Nanobody changes against a bacterial four-helix bundle

The target is a bacterial four-helix bundle protein, possibly one domain of a longer chain. The binder, a nanobody, is modelled on a site made of two loops and the neighbouring helices.

Target sequence: MNQQELEDRLIYFAADIVNFIEMLPATTAGKHFAGQLVRSGTSPALNYGEARGAESRKDFIHKNKVVLKELRESLIALKIIKIVKLIYGDQFLLNKLLKESDELVSIFVATLKSLGGK

Starting nanobody: EVQLVESGGGVVQPGGSLRLSCAASGFIFSRNYMYWYRQAAGIERELIARIDTSGDTAYVDSVKGRFTISRDNSENTMYLQMNSLRAEDTGLYYCAKLRRNRGGRVLGLIWGQGTLVTVSS

This is the structural model for those sequences.
Amino acid sequence: MNQQELEDRLIYFAADIVNFIEMLPATTAGKHFAGQLVRSGTSPALNYGEARGAESRKDFIHKNKVVLKELRESLIALKIIKIVKLIYGDQFLLNKLLKESDELVSIFVATLKSLGGK
Amino acid sequence: EVQLVESGGGVVQPGGSLRLSCAASGFIFSRNYMYWYRQAAGIERELIARIDTSGDTAYVDSVKGRFTISRDNSENTMYLQMNSLRAEDTGLYYCAKLRRNRGGRVLGLIWGQGTLVTVSS
Repeated sequence: MNQQELEDRLIYFAADIVNFIEMLPATTAGKHFAGQLVRSGTSPALNYGEARGAESRKDFIHKNKVVLKELRESLIALKIIKIVKLIYGDQFLLNKLLKESDELVSIFVATLKSLGGK
Repeated sequence: EVQLVESGGGVVQPGGSLRLSCAASGFIFSRNYMYWYRQAAGIERELIARIDTSGDTAYVDSVKGRFTISRDNSENTMYLQMNSLRAEDTGLYYCAKLRRNRGGRVLGLIWGQGTLVTVSS
């Protein structure tokens, strides 16, 4: 998978997150996760886009670490949402996002390992 | 008042087909995701299919390839075409939509009354 394909994948993940937060309930927990996920779910695409324009290896590694951090936060939030059965209706989008965030975490873990930037 | 009315249920043999309809009123149908659930005796209602506002569909694995959800926004109607029916598909079938407050936040689901599908030899 080339860098453009990975960036597009992060963009679609962000779009799915934006659609997903509209399914969260009118509760304290629903508002909390909507706010967290709109930030943590969209930030990966933005930071990876900046990483592709990085002028140093150190900056590239740093941006990829930020991407991984935000993906992990999104994955954990989605897991909590599933455990407490917070959403009504569209379990398909939740399950899609759980799978995609887990795969993206794995991709960025491998990327950072190959770069030596742990 | 929001109303969802299912129809098209009946008795069929294994391998048979049925087409369910959900007639909707009291809301802007084309702006709402629509869902099919089913309920076997003694079990919680199970989400089986969804169709979004763009017509994109999703299914649980147990019905994928056999069931097709569709919508006709001009008739305010959602459909479920069920092919290759199995005994395990027996149950009450419900259409549903999300209930939202004025701010667009979800309050729960609105259900129809259900239509019975019986698959027996």

Numbering is sequential along each chain and follows no antibody scheme. At the start, the binder's CDR3 lies against target E22 to A26 and Y88. In CDR1, Y33 meets target M23, and Y35 meets target G89 and D90. Binder L47, R50, A58 and V60 gather around target F92.

All structures and outcomes here are computed rather than measured, and reflect how a predictive model rates each interface. Each round starts from the parent, the best design so far.

Round 1. In terms of predicted binding, N101->D in CDR3 makes the binder inferior to the parent. N101 grazes target A26, whereas the aspartate holds no steady contact. Binder L109 also leaves target Y88, and binder R105 ends up near the like charge of target K31, so the cost may be indirect.

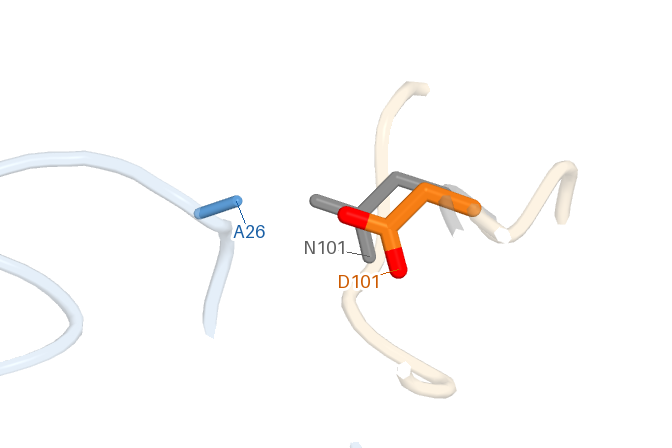
N101->D beside target A26, with the old side chain gray, the new one orange and the target blue. Dashes in these pictures mark polar contacts in a single prediction; the text counts only contacts that most of the models share.

Round 2. Bottom line on L98->Y, N101->T and G108->N, all in CDR3: far poorer predicted binding. In the parent, L98 rests on target Y88, G108 brushes it, and N101 grazes target A26. The variant cannot be placed reliably. Crowding near Y88 is plausible, but no single change can be blamed.

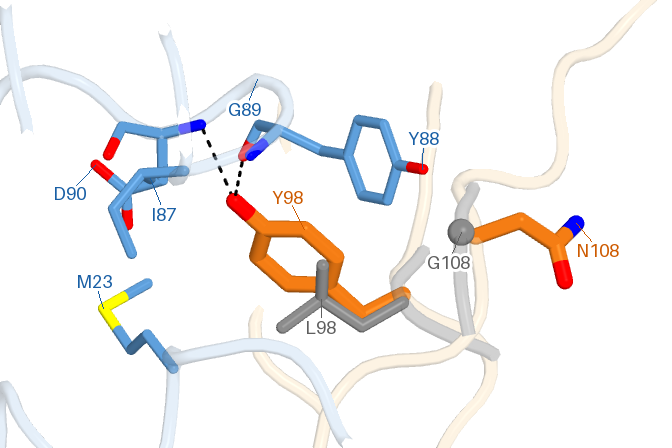
L98->Y and G108->N with target M23 and I87 to D90.

Round 3. The model suggests that Y59->A in CDR2, with L98->Y and R100->Q in CDR3, greatly hinders recognition of the target. The parent's R100 hydrogen-bonds to the backbone of target E22, while Y59 only skims target F92. Again no dependable pose emerges. L98->Y is shared with round 2, which makes it a suspect, though it is not tested alone.

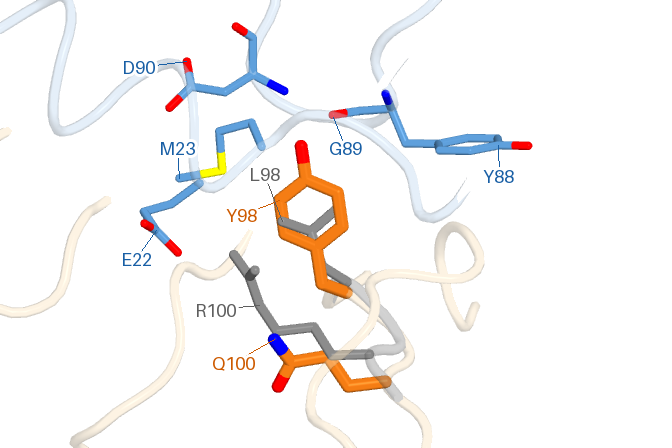
L98->Y and R100->Q laid onto the parent's pose, near target E22, M23 and Y88.

Round 4. For binding the target, F29->I in CDR1 is predicted to make the binder superior to the parent. Neither side chain touches the target steadily, but binder Y33 gains contact with target D90. The smaller, branched residue may let CDR1 settle differently. I29 is carried forward.

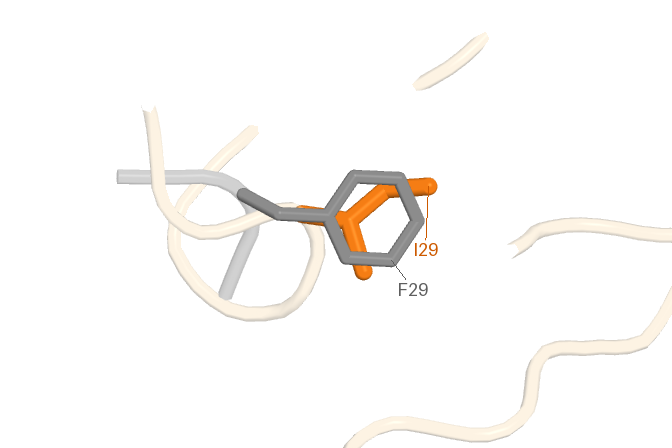
F29->I, with no target residue close enough to draw.

Round 5. The verdict on Y35->F in CDR1: poorer computed binding. Both rings lie against target G89 and D90, so the contacts do not explain the drop. The tyrosine hydroxyl may simply suit this polar spot better.

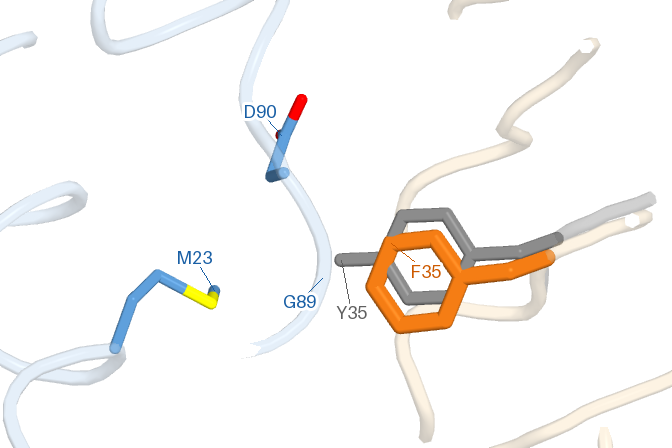
Y35->F with target M23, G89 and D90.

Round 6. Modelling suggests that Y35->D, R50->E and G104->P, one in each CDR, hinder recognition. The pose changes: D35 now forms a salt bridge with target K99, E50 grazes that lysine, and P104 sits on target D8, R9 and Y12. The salt bridge from R50 to target D90 is gone. Two new acids beside D90 would plausibly be repelled from the original site.

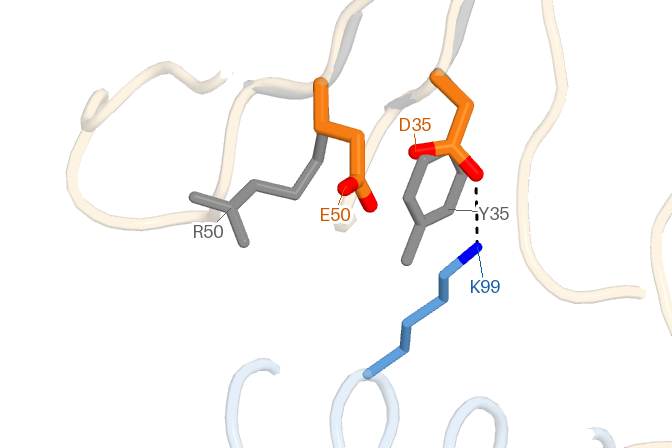
R50->E and Y35->D near target K99, with the parent laid onto the new pose.

Round 7. In predicted binding, R50->G in CDR2, with R105->S and G108->L in CDR3, leaves the binder far inferior to the parent. The model finds no trustworthy placement. The changes remove one arginine from target D90 and F92 and another from target P25 and A26, while adding bulk beside target Y88. Their effects cannot be separated.

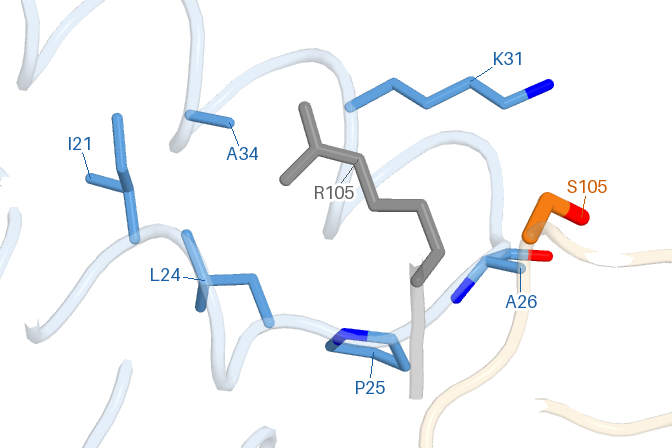
R105->S laid onto the parent's pose, near target P25, A26 and K31.

Round 8. Net result of Y59->W in CDR2, with G104->P and L107->P in CDR3: much poorer modelled binding. W59 still only skims target F92, P104 has no steady partner, and P107 settles on target Y88. The pose shifts, with binder Y33 trading target M23 and D90 for N19. Two prolines may restrict the CDR3 backbone unfavorably.

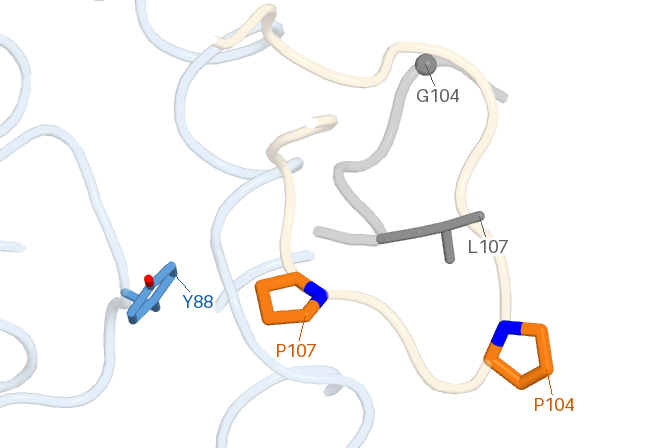
L107->P and G104->P with target Y88, the parent laid onto the new pose.

Round 9. The model indicates that A58->Q in CDR2 hinders recognition. Both residues contact target F92, but binder framework residue L47 loses target Q91. A longer, polar side chain probably fits this hydrophobic cluster less well.

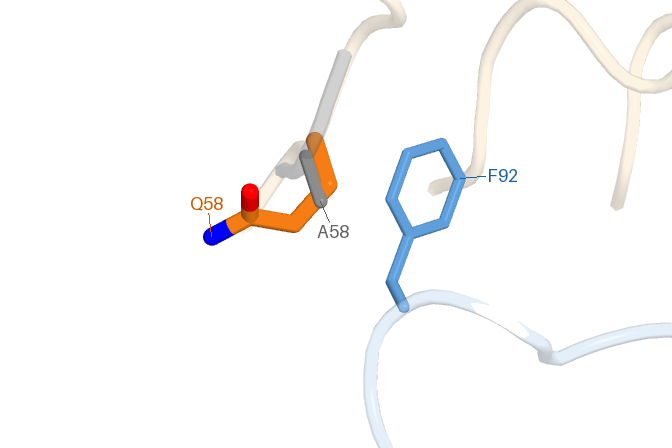
A58->Q beside target F92.

Round 10. In expected binding, R31->K in CDR1 leaves the binder on par with the parent. The swap keeps the positive charge, and neither residue has a lasting target contact. The parent stays.

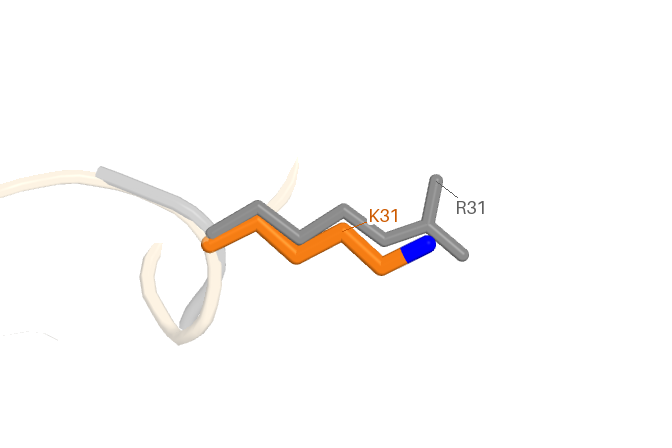
R31->K, with no target residue within drawing range.

Round 11. Bottom line on R105->T in CDR3: far poorer predicted binding. Threonine keeps target A26 but loses P25. Binder V106 also loses its backbone hydrogen bond to A26, and binder L109 comes off target Y88. A short, branched side chain seems unable to cover this patch.

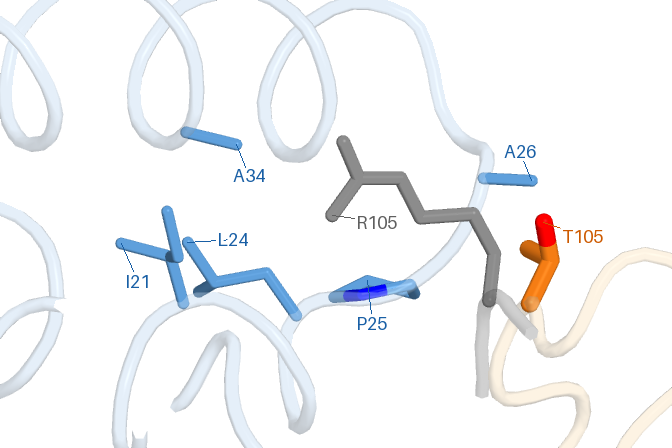
R105->T with target L24, P25 and A26.

Round 12. The model suggests that R105->W enhances recognition. Tryptophan keeps target P25 and A26 and adds L24, K31 and A34, although binder V106 loses its backbone bond to A26. The broad ring likely fills the space between loop and helix, without bringing a positive charge near K31. W105 joins the parent.

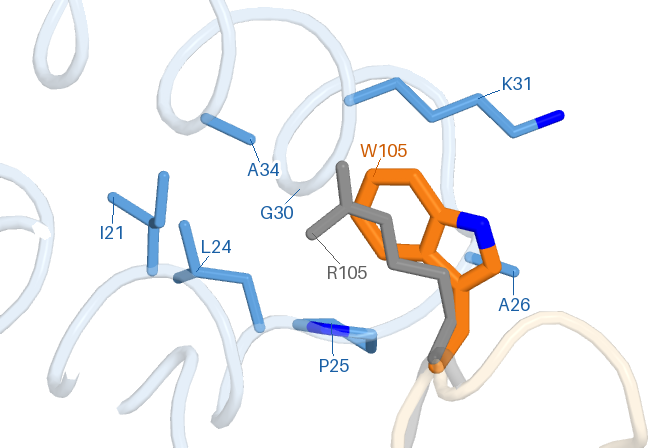
R105->W with target L24, P25, A26, K31 and A34.

Round 13. In computed binding, D52->S in CDR2, with N101->D and L107->S in CDR3, makes the binder superior to the parent. Position 52 still has no steady contact, while 101 and 107 still just graze target A26 and Y88, respectively. Binder Y33, Y35 and L98 lose their respective contacts with target D90, G89 and Y88, so contacts do not explain the gain. All three changes are kept, although N101->D alone is unfavorable in the round 1 background.

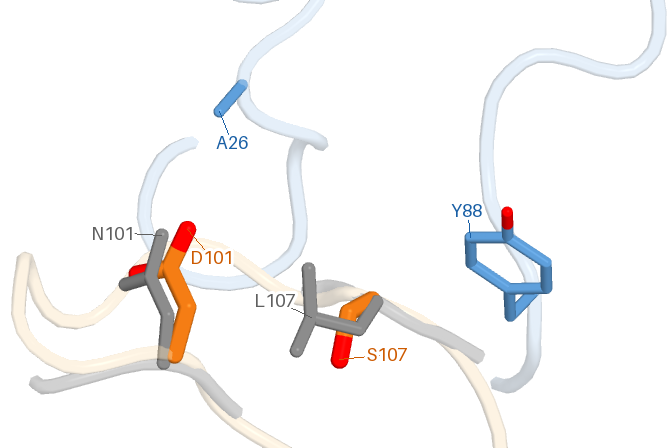
N101->D and L107->S with target A26 and Y88.

Round 14. The verdict on W105->L: much poorer predicted binding. Of tryptophan's partners, leucine retains only target A26, and a backbone hydrogen bond from binder V106 to target L24 is lost. Contacts regained by binder Y35, L47 and L98 do not compensate. Hydrophobicity alone appears insufficient without the ring's breadth.

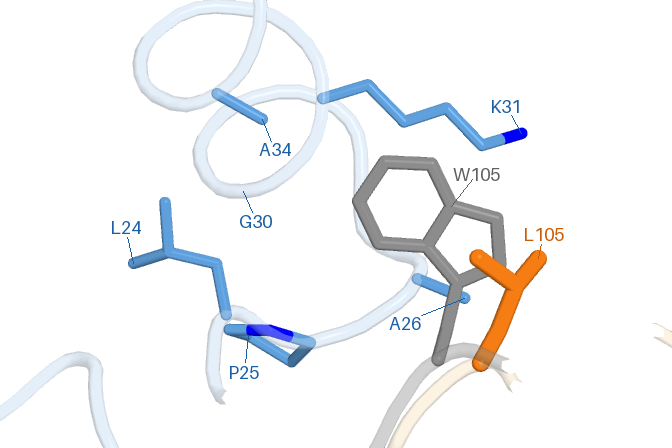
W105->L with target L24, P25, A26, K31 and A34.

Round 15. Modelling suggests that R50->Y in CDR2 severely hinders recognition. Tyrosine stays against target F92 but gives up both packing and the salt bridge with target D90. A new hydrogen bond from binder Y37 to the backbone of target G89 does not make up the loss, which points to the charge pair as important.

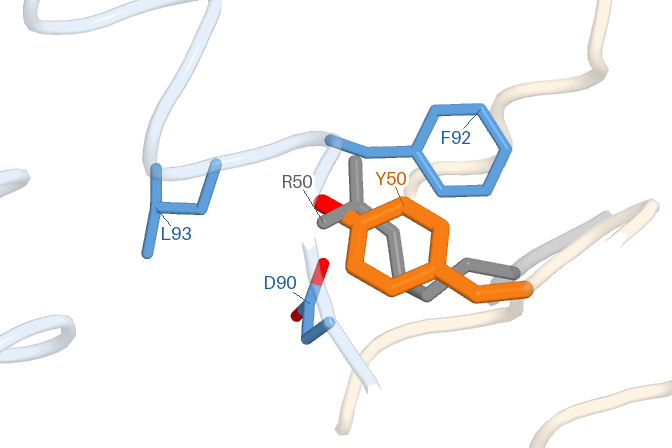
R50->Y with target D90, F92 and L93.

Round 16. In predicted binding, the reversion W105->R makes the binder far inferior to the parent. Arginine keeps target P25 and A26 and hydrogen-bonds to the backbone of target I21, but loses L24, K31 and A34. Binder V106 loses its bond to L24, and binder L109 leaves target Y88. The added polar bond seems a poor substitute for broad packing.

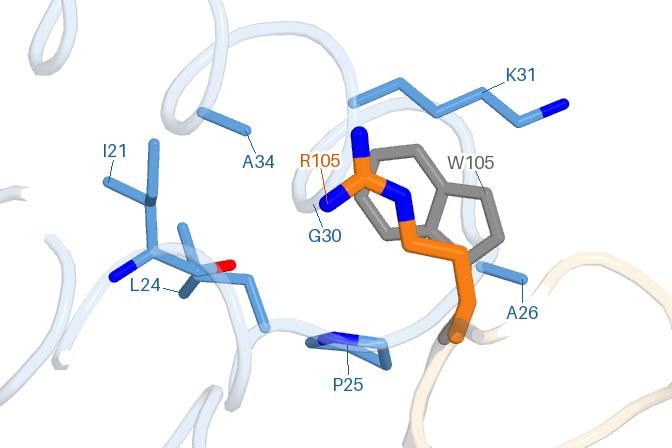
W105->R with target I21, P25, A26, K31 and A34.

Round 17. The model suggests that Y59->R in CDR2 leaves recognition about the same. Either side chain only skims target F92, consistent with a tolerant position at the rim. The change is not kept.

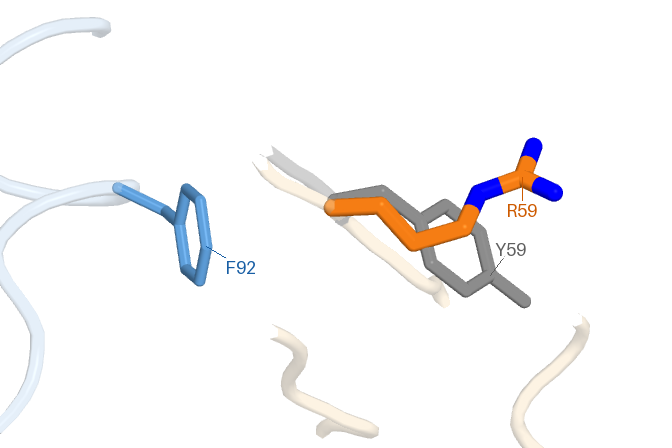
Y59->R beside target F92.

The best design is the one from round 13, carrying F29->I, D52->S, N101->D, R105->W and L107->S. It is predicted to bind far better than the start, and its interface is modelled with confidence.

Final nanobody: EVQLVESGGGVVQPGGSLRLSCAASGFIISRNYMYWYRQAAGIERELIARISTSGDTAYVDSVKGRFTISRDNSENTMYLQMNSLRAEDTGLYYCAKLRRDRGGWVSGLIWGQGTLVTVSS

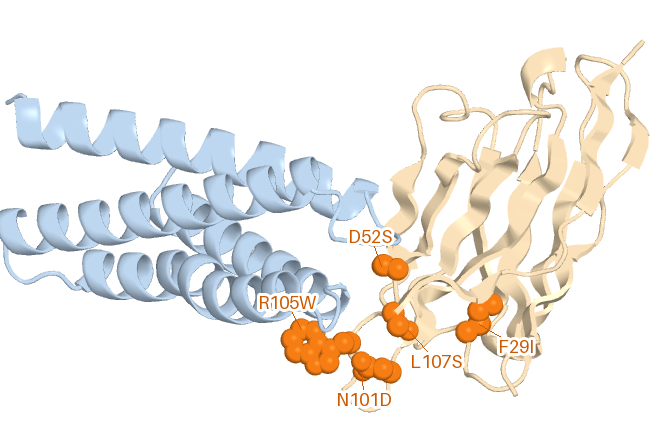
The final complex, with the target pale blue, the binder pale orange and the side chains that differ from the start as orange spheres.

The predictions favor a binder that holds both target loops. At binder position 105 they favor a large aromatic side chain, with tryptophan spanning target L24 to A26, K31 and A34. At the other loop they favor a positive R50 paired with target D90, and a hydroxyl-bearing Y35, which hydrogen-bonds to D90 in the final model. Around target F92, a small A58 fits alongside hydrophobic L47 and V60.

Binder Y33, L98, V106 and L109 cover target M23 and Y88, while R100 and V106 bond to the target backbone, though none of these is tested alone. Residues without steady contact can matter too, as I29 shows.

The predictions disfavor threonine, leucine or arginine at 105, loss of the positive charge at 50, phenylalanine at 35 and glutamine at 58. Tyrosine at 98, acids facing target D90 and prolines in CDR3 also look risky, although that evidence comes only from combined changes.